Student: The target is a bacterial helix-turn-helix protein, with this sequence: MRENLRKARKAVGLTQQAMADKLGISLRYYQQIEAGDRTGDFTLWDTLEDITGIHQRILRDQENNRL

The starting antibody Fv, numbered sequentially along each chain, is: VH: QVQLVESGPGLVQPSQSLSITCTVSGFSFTRYEDHWVRQSPGKGLEWLGVIDDGGVTWYNAAFISRLSITKDNSKSQVFFKMNSLQPNDTAVYYCDRRDDRDYPEQYWGQGTLVTVSA VL: DVLMTQSPLSLPVSLGDQASISCRSSQTLVDDDGNNYLEWYLQKPGQSPKLLIYKASNRAYGVPDRFSGSGSGTDFTLKISRVEAEDLGVYYCFQAFGSSFTFGGGTKLEIK

Modelled complex:
């Protein structure tokens, strides 16, 4: 669902477990964030931006499967 | 030694609510999930829902309208509440804590039988 | 919901036999990191379920090496190389992928 987030995570060489650990959240909660089933809070997205170097607006986009 | 103990009412009247408390002792893990599972005659094991150490919950879609899982970390307790019980909700109810980190370790309560009178 | 189909429903064996139990899911259980969120449990009469295998192929602590799990995606197998009396009971597969978790219907391992 959030394909930009998935790609950004893989580009920095992190598994979903490793990303969840860096965020201080459970693996399953992170999986729901990446799938687009949950949004999370601003602190989560600020941290994701810091880790990936990608603007959080791009990371949050759920229509990354278009085109 | 980690121990989980379910404490519930035993007998519930139809249409009433069920409340079960899972009390955890001896636990030292920082990341975990507390699952609720029931086992009724003839149906085997049925997963009901989960709450993680951060308070995030997931529910079985068949139960989401009548199930609430909450917790009090200061008391090491997890609370299971299910509304509108019917006789087919008669089952043994288990709580089950999982370590979410390196290798899943699991600790199960002995279960508590809940009977919904016909 | 993800459907979990176990076969056989009952598996009669002699002690020392090899046993094989199948579990199939209606959706893939592998994430893009290659982890399969499939577990195997044994429940003996009057006891709580006990974890045997996690992530399809890893033995839980204290589980003998005669138990092995295999498979990926939608098809999974639990094998017992030499059945002992303590292995008798009901075996369940369980999927824990995403936000929908499901047990299989169970396989009773019993003496023929």
């Amino acid at each position: 669902m959030r394909e930009n987030l998935r790609k950004a995570r893989k580009a920095v060489g992190l598994t979903q477990q490793a990303m969840a650990d860096k965020l201080g959240i459970s693996l399953r909660y992170y999986q729901q964030i990446e799938a687009g089933d949950r949004t999370g809070d601003f602190t989560l997205w600020d941290t994701l931006e810091d880790i990936t170097g990608i603007h959080q607006r791009i990371l949050r986009d759920q229509e990354n499967n278009r085109l | 030694q980690v121990q989980l103990v379910e404490s519930g009412p035993g007998l519930v009247q139809p249409s009433q609510s069920l409340s079960i408390t899972c009390t955890v002792s001896g636990f030292s893990f920082t990341r975990y999930e507390d699952h609720w599972v029931r086992q009724s005659p003839g149906k085997g094991l049925e997963w009901l829902g989960v709450i993680d150490d951060g308070g995030v919950t997931w529910y079985n879609a068949a139960f989401i309208s009548r199930l609430s899982i909450t917790k009090d970390n200061s008391k090491s307790q997890v609370f299971f509440k299910m509304n509108s019980l019917q006789p087919n909700d008669t089952a043994v109810y288990y709580c089950d804590r999982r370590d979410d980190r390196d290798y899943p370790e699991q600790y199960w309560g002995q279960g508590t039988l809940v009977t919904v009178s016909a | 919901d993800v459907l979990m189909t176990q076969s056989p429903l009952s598996l009669p064996v002699s002690l020392g036999d090899q046993a094989s139990i199948s579990c199939r899911s209606s959706q893939t259980l592998v994430d893009d990191d290659g982890n399969n969120y499939l577990e195997w449990y044994l429940q003996k009469p009057g006891q709580s379920p006990k974890l045997l295998i996690y992530k399809a192929s890893n033995r839980a602590y204290g589980v003998p090496d005669r138990f092995s799990g295999s498979g990926s995606g939608t098809d999974f197998t639990l094998k017992i190389s030499r059945v002992e009396a303590e292995d008798l009971g009901v075996y369940y597969c369980f999927q824990a992928f995403g936000s929908s978790f499901t047990f299989g219907g169970g396989t009773k391992l019993e003496i023929k």

All structures and outcomes here come from computational predictions of the binding interface, not from measurements.

What does heavy R31->K + heavy T57->S + light D31->N do?

Tutor: Predicted affinity falls. In the starting design, heavy R31 in CDR-H1 lies against target G24 and I25 and hydrogen-bonds to the G24 backbone. The heavy T57 backbone bonds to target R38, while light D31 only grazes the target. The substitutions look conservative, but the variant has no reliable pose, and none can be singled out.

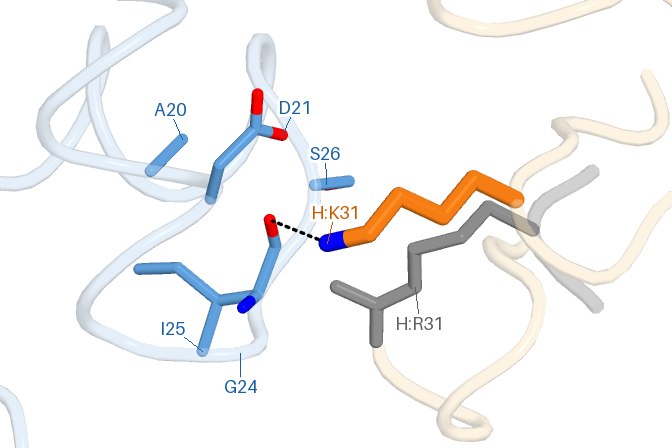
Heavy R31->K near target G24, I25 and S26, with the old side chain gray, the new one orange and target residues blue. Here and below, any dashes link polar atoms that lie close in one sampled model; the description keeps to bonds found in a majority of the models.

Student: How about heavy R31->H + heavy W58->F + heavy D100->H?

Tutor: The score is essentially unchanged, so the starting design remains the parent sequence. Heavy H31 loses arginine's contacts, and light Y37 loses its hydrogen bond to target Q31. However, heavy F58 keeps tryptophan's packing on target R28 and Q32 and adds Y29, while heavy H100 settles against target S26. Gains and losses may cancel.

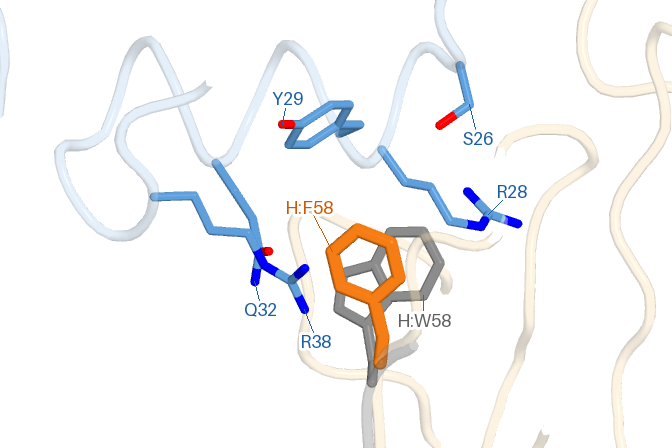
Heavy W58->F near target R28, Y29 and Q32.

Student: And heavy R31->K + heavy D100->E + light D32->N?

Tutor: The calculation disfavors it. Light D32 in CDR-L1 forms salt bridges with target R6 and R9, which neutral asparagine cannot do. That is a plausible cost, but the placement is uncertain, and the heavy substitutions could also contribute.

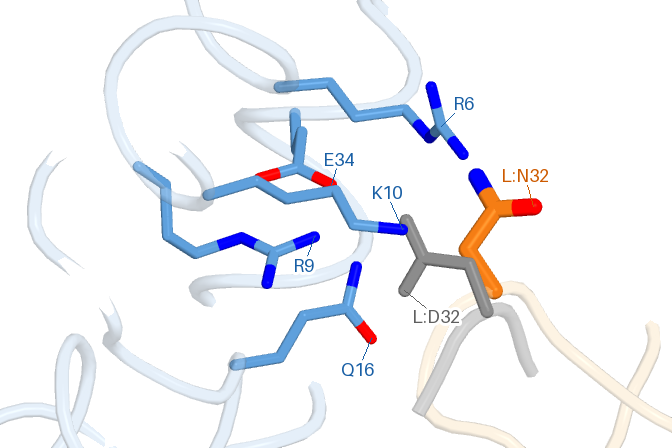
Light D32->N, laid onto the parent's pose, near target R6, R9 and K10.

Student: What happens with light D32->R alone?

Tutor: It underperforms in silico. No dependable pose emerges, but the old contacts suggest a reason: arginine puts positive charge beside target R6 and R9. Their attraction for aspartate seems to matter more than any repulsion from nearby target E34.

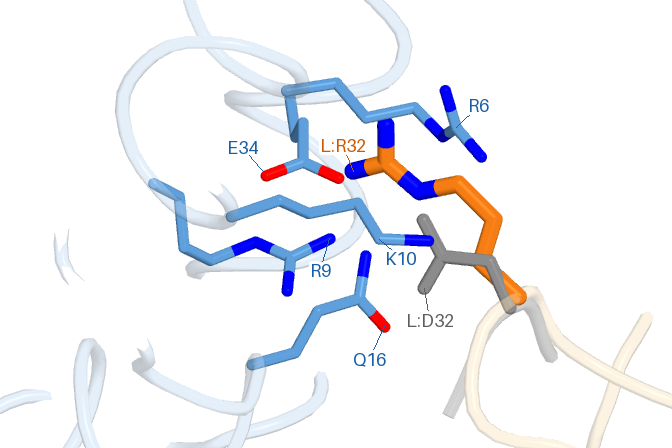
Light D32->R, laid onto the parent's pose, near target R6, R9 and E34.

Student: What about heavy P104->A, in CDR-H3?

Tutor: Predicted affinity rises sharply, and this becomes the parent sequence. Neither residue makes steady contact with the target, but the neighbors change. Heavy D100 gains a backbone-to-backbone hydrogen bond with target L27, and heavy R101 packs against target Q17 and bonds through its backbone to R28. Heavy E33 stops packing on that arginine. Proline restricts backbone geometry, so removing it may let the loop fit better.

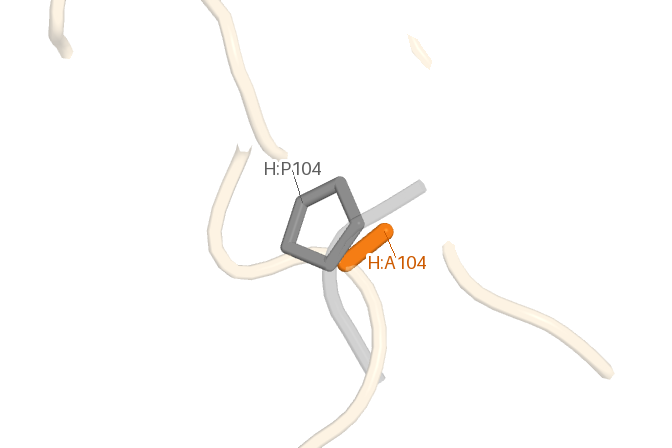
Heavy P104->A, with no target residue close enough to be drawn.

Student: How does heavy D100->V + light Y37->L + light S99->F fare?

Tutor: It is far inferior by the score. Heavy V100 still touches target S26, but the backbone bond to L27 is gone. Light Y37 packs on target L27 and R28 and hydrogen-bonds to Q31, whereas leucine, lacking the ring and hydroxyl, only brushes Q31. Light F99 loses serine's contact with target Q32. The whole pose shifts, and hydrogen bonds gained elsewhere apparently cannot compensate.

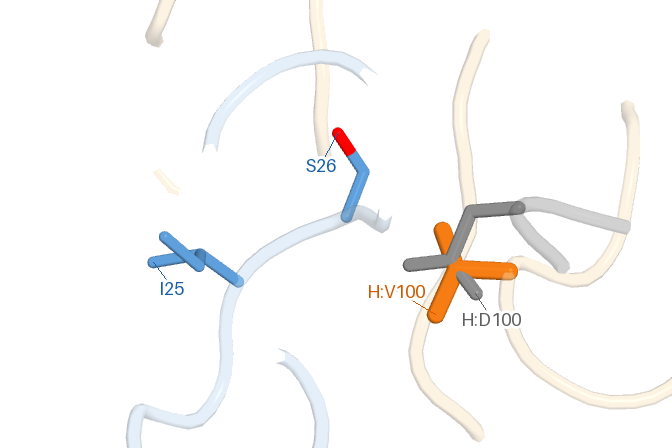
Heavy D100->V near target I25 and S26.

Student: And heavy W58->Y, in CDR-H2?

Tutor: It is expected to hurt badly in this parent. Tryptophan lays its broad ring against target R28 and Q32. Tyrosine is also aromatic, but the variant cannot be placed with confidence, so contacts do not explain the drop.

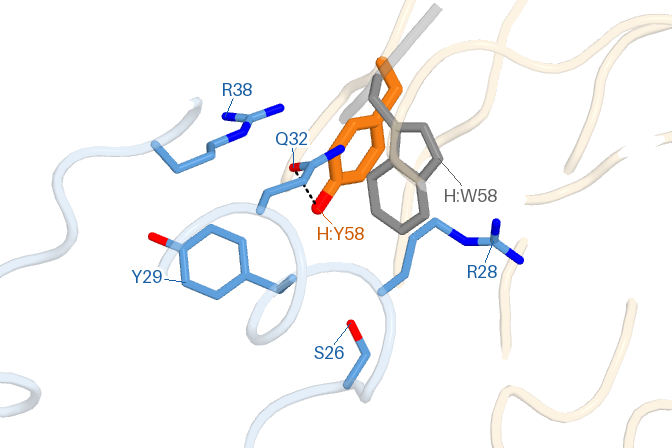
Heavy W58->Y near target R28, Y29 and Q32.

Student: What about heavy W58->F by itself?

Tutor: Predicted affinity falls steeply. Phenylalanine packs on target R28, Y29 and Q32, and heavy E33 gains a salt bridge to R28. Yet heavy D100 and R101 lose the contacts that arrived with heavy P104->A. That may be the cost here, since the earlier, neutral combination containing heavy F58 came from a parent without them.

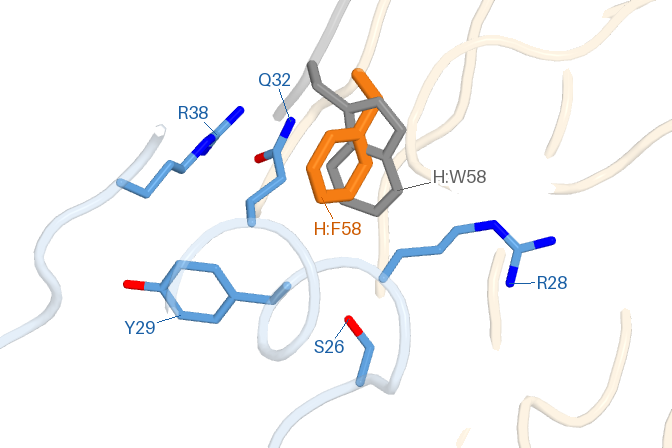
Heavy W58->F near target R28, Y29 and Q32.

Student: What comes of heavy G54->N + heavy W58->Y + light F101->L?

Tutor: The calculation favors it, making it the new parent sequence. Heavy N54 hydrogen-bonds to the target G24 backbone, where glycine had no steady contact. Heavy Y58 keeps the packing on target R28 and Q32, reaches R38 and bonds to the Y29 backbone. Light L101 rests on target R28 as phenylalanine did. Heavy E33 gains a salt bridge to target R28 and light D31 a bond to target Q31, although the backbone bonds of heavy D100 and R101 are lost. Since heavy W58->Y did poorly alone, the credit belongs to the combination.

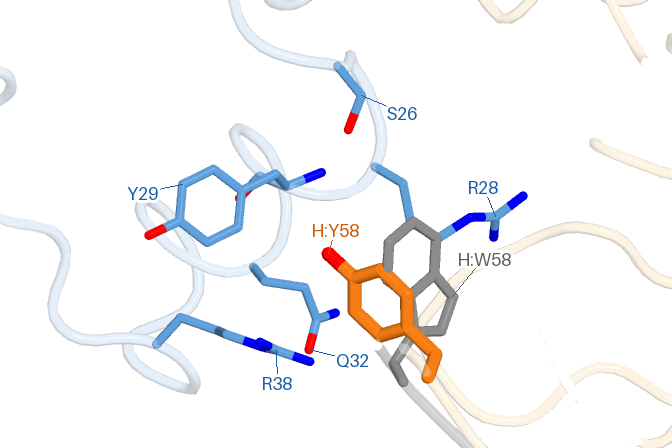
Heavy W58->Y near target R28, Y29, Q32 and R38.

Student: And heavy Y58->E?

Tutor: It underperforms by a wide margin in silico. Glutamate forms a salt bridge with target R38 and a hydrogen bond with Q32, but gives up tyrosine's packing. The light A96 backbone also loses its bond to target R28, and light D31 its bond to target Q31. A complementary charge appears to be a poor trade for the ring.

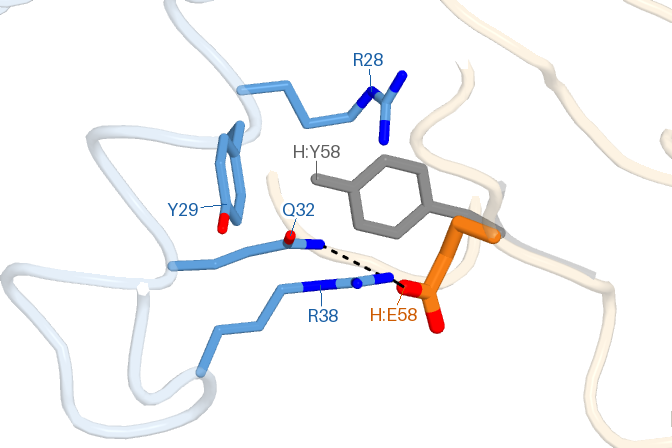
Heavy Y58->E near target R28, Q32 and R38.

Student: How about heavy D52->Q + light D32->G + light Y37->N?

Tutor: The calculation strongly disfavors it. In the parent, heavy D52 hydrogen-bonds to target S26, light D32 pairs with target R6, R9 and K10, and light Y37 packs on target L27. The variant lengthens the first side chain, removes the second and shrinks the third. With no trustworthy pose, their separate costs are unknown.

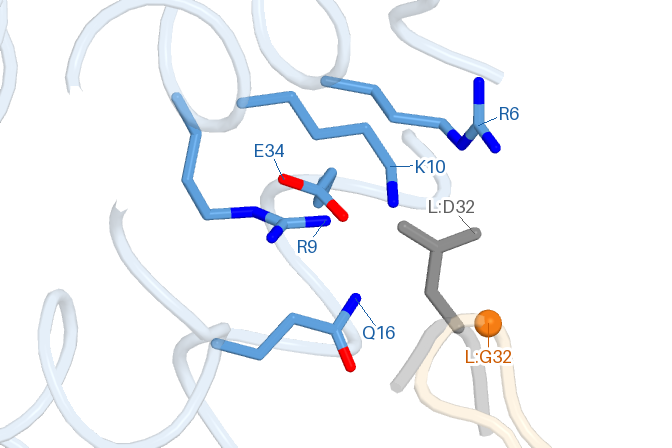
Light D32->G, laid onto the parent's pose, near target R6, R9 and K10.

Student: What does light G98->Q do in CDR-L3?

Tutor: Predicted affinity falls a long way. The glycine backbone hydrogen-bonds to target R28, whereas glutamine makes no lasting contact. Heavy Y58 also stops packing on target R28 and R38, and light D31 loses its bond to target Q31. Glycine may allow a backbone shape or close approach that a larger residue prevents.

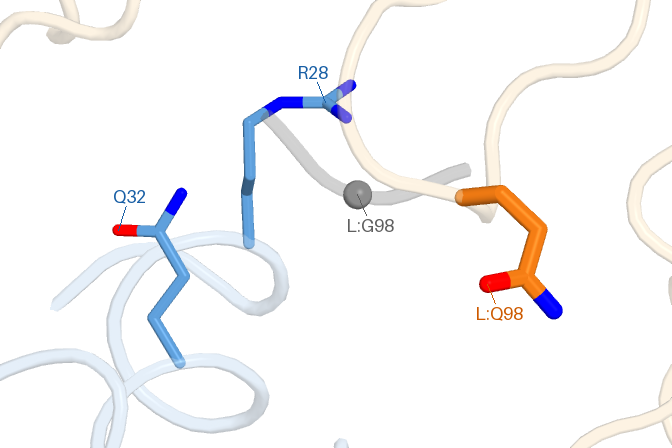
Light G98->Q near target R28 and Q32.

Student: And next door, light S99->Y?

Tutor: That is inferior by the score. Serine only skims target Q32, while tyrosine packs against it and hydrogen-bonds to target D37. Heavy Y58 gains a bond to target Q32 too, but both it and heavy T57 lose hold of target R38. The new contacts seem to displace more useful ones.

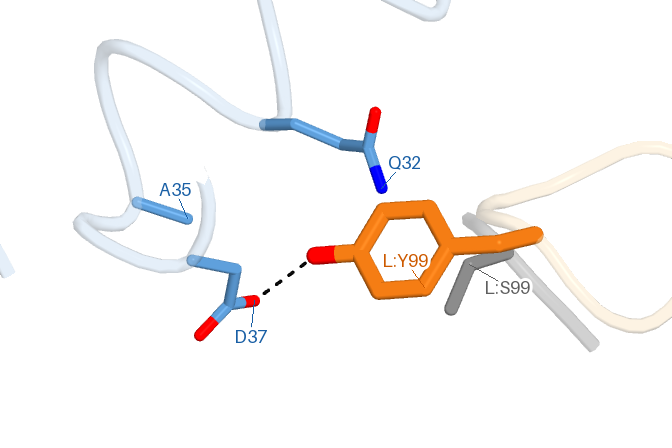
Light S99->Y near target Q32, A35 and D37.

Student: What about heavy T57->A?

Tutor: It is expected to hurt. The backbone hydrogen bond to target R38 dwindles to a faint contact. Alanine has the same backbone groups, so threonine's branched side chain probably helps hold them in position.

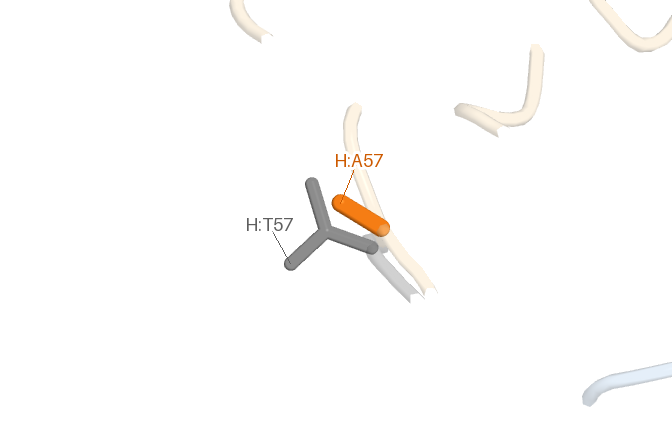
Heavy T57->A, with no target residue close enough to be drawn.

Student: How does heavy Y103->M fare?

Tutor: It outperforms the parent sequence in silico and replaces it. Neither side chain at this CDR-H3 position touches the target steadily, and the only contact gained is heavy R31 packing on target S26. Flexible methionine might let the loops settle differently, but the contacts explain little.

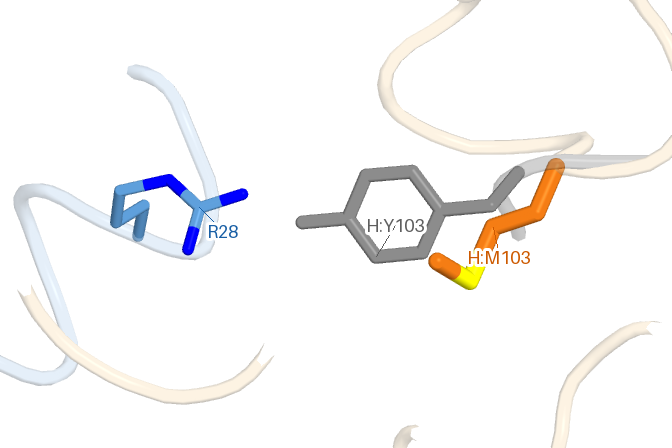
Heavy Y103->M near target R28.

Student: And light D31->N by itself?

Tutor: Predicted affinity falls. Aspartate hydrogen-bonds to target Q31, whereas asparagine bonds to target Q16. Light F97 gains packing on target Q31, but light D33 loses its salt bridge to target R9, its packing on T15 and its bond to the Q16 backbone. Light D31 may therefore help position the acidic loop around it.

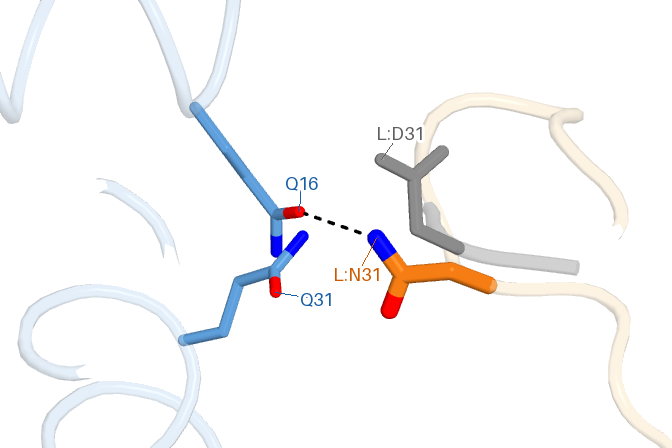
Light D31->N near target Q16 and Q31.

Student: What about heavy V56->T + light A96->I + light G98->D?

Tutor: The combination is heavily disfavored by the calculation. Heavy V56 packs on target Y29, and the backbones of light A96 and G98 both bond to target R28. Threonine adds polarity to a packing contact, and the larger light side chains could crowd the arginine. That fits the light G98->Q result, but the pose is too uncertain to confirm it.

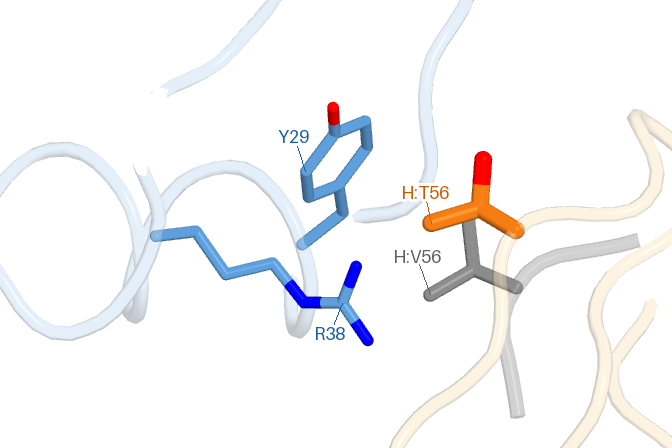
Heavy V56->T near target Y29 and R38.

Student: Which design comes out best overall?

Tutor: The one carrying heavy G54->N + heavy W58->Y + heavy Y103->M + heavy P104->A + light F101->L. It is far superior to the start by the score, and its interface is modelled with confidence. Its sequence is: VH: QVQLVESGPGLVQPSQSLSITCTVSGFSFTRYEDHWVRQSPGKGLEWLGVIDDNGVTYYNAAFISRLSITKDNSKSQVFFKMNSLQPNDTAVYYCDRRDDRDMAEQYWGQGTLVTVSA VL: DVLMTQSPLSLPVSLGDQASISCRSSQTLVDDDGNNYLEWYLQKPGQSPKLLIYKASNRAYGVPDRFSGSGSGTDFTLKISRVEAEDLGVYYCFQAFGSSLTFGGGTKLEIK

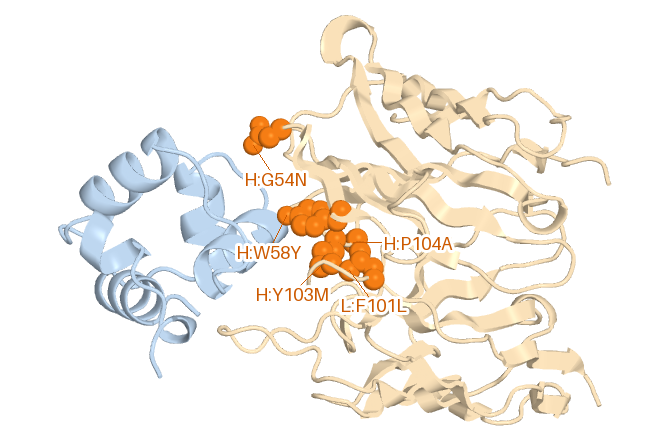
The whole final complex, with the target pale blue, the binder pale orange and side chains that differ from the start as orange spheres.

Student: So what does this target want from a binder?

Tutor: The predictions favor surrounding target R28 with an acid at heavy E33, packing from heavy Y58 and light L101, and backbone hydrogen bonds from the small light A96 and G98. Heavy 58 suits an aromatic ring, though which one depends on the other substitutions.

They also favor an acidic CDR-L1, with light D32 facing target R6, R9 and K10, light D33 pairing with R9, and light D31 bonding to target Q31. Polar heavy R31, D52 and N54 meet target G24 to S26. Heavy V56 and light Y37 supply packing against target Y29 and L27, and heavy T57 holds target R38.

In the final model's CDR-H3, heavy D100 bonds to target Q17 and the L27 backbone, and heavy R101 pairs with target D21. Alanine at heavy 104 and methionine at heavy 103 are favored even without steady contacts of their own.

The predictions argue against proline at heavy 104, removing or reversing the CDR-L1 charges, enlarging light G98 or S99, trimming heavy T57 to alanine, and trading the heavy 58 ring for an acid. A new contact is expected to help only if it outweighs what it disturbs elsewhere.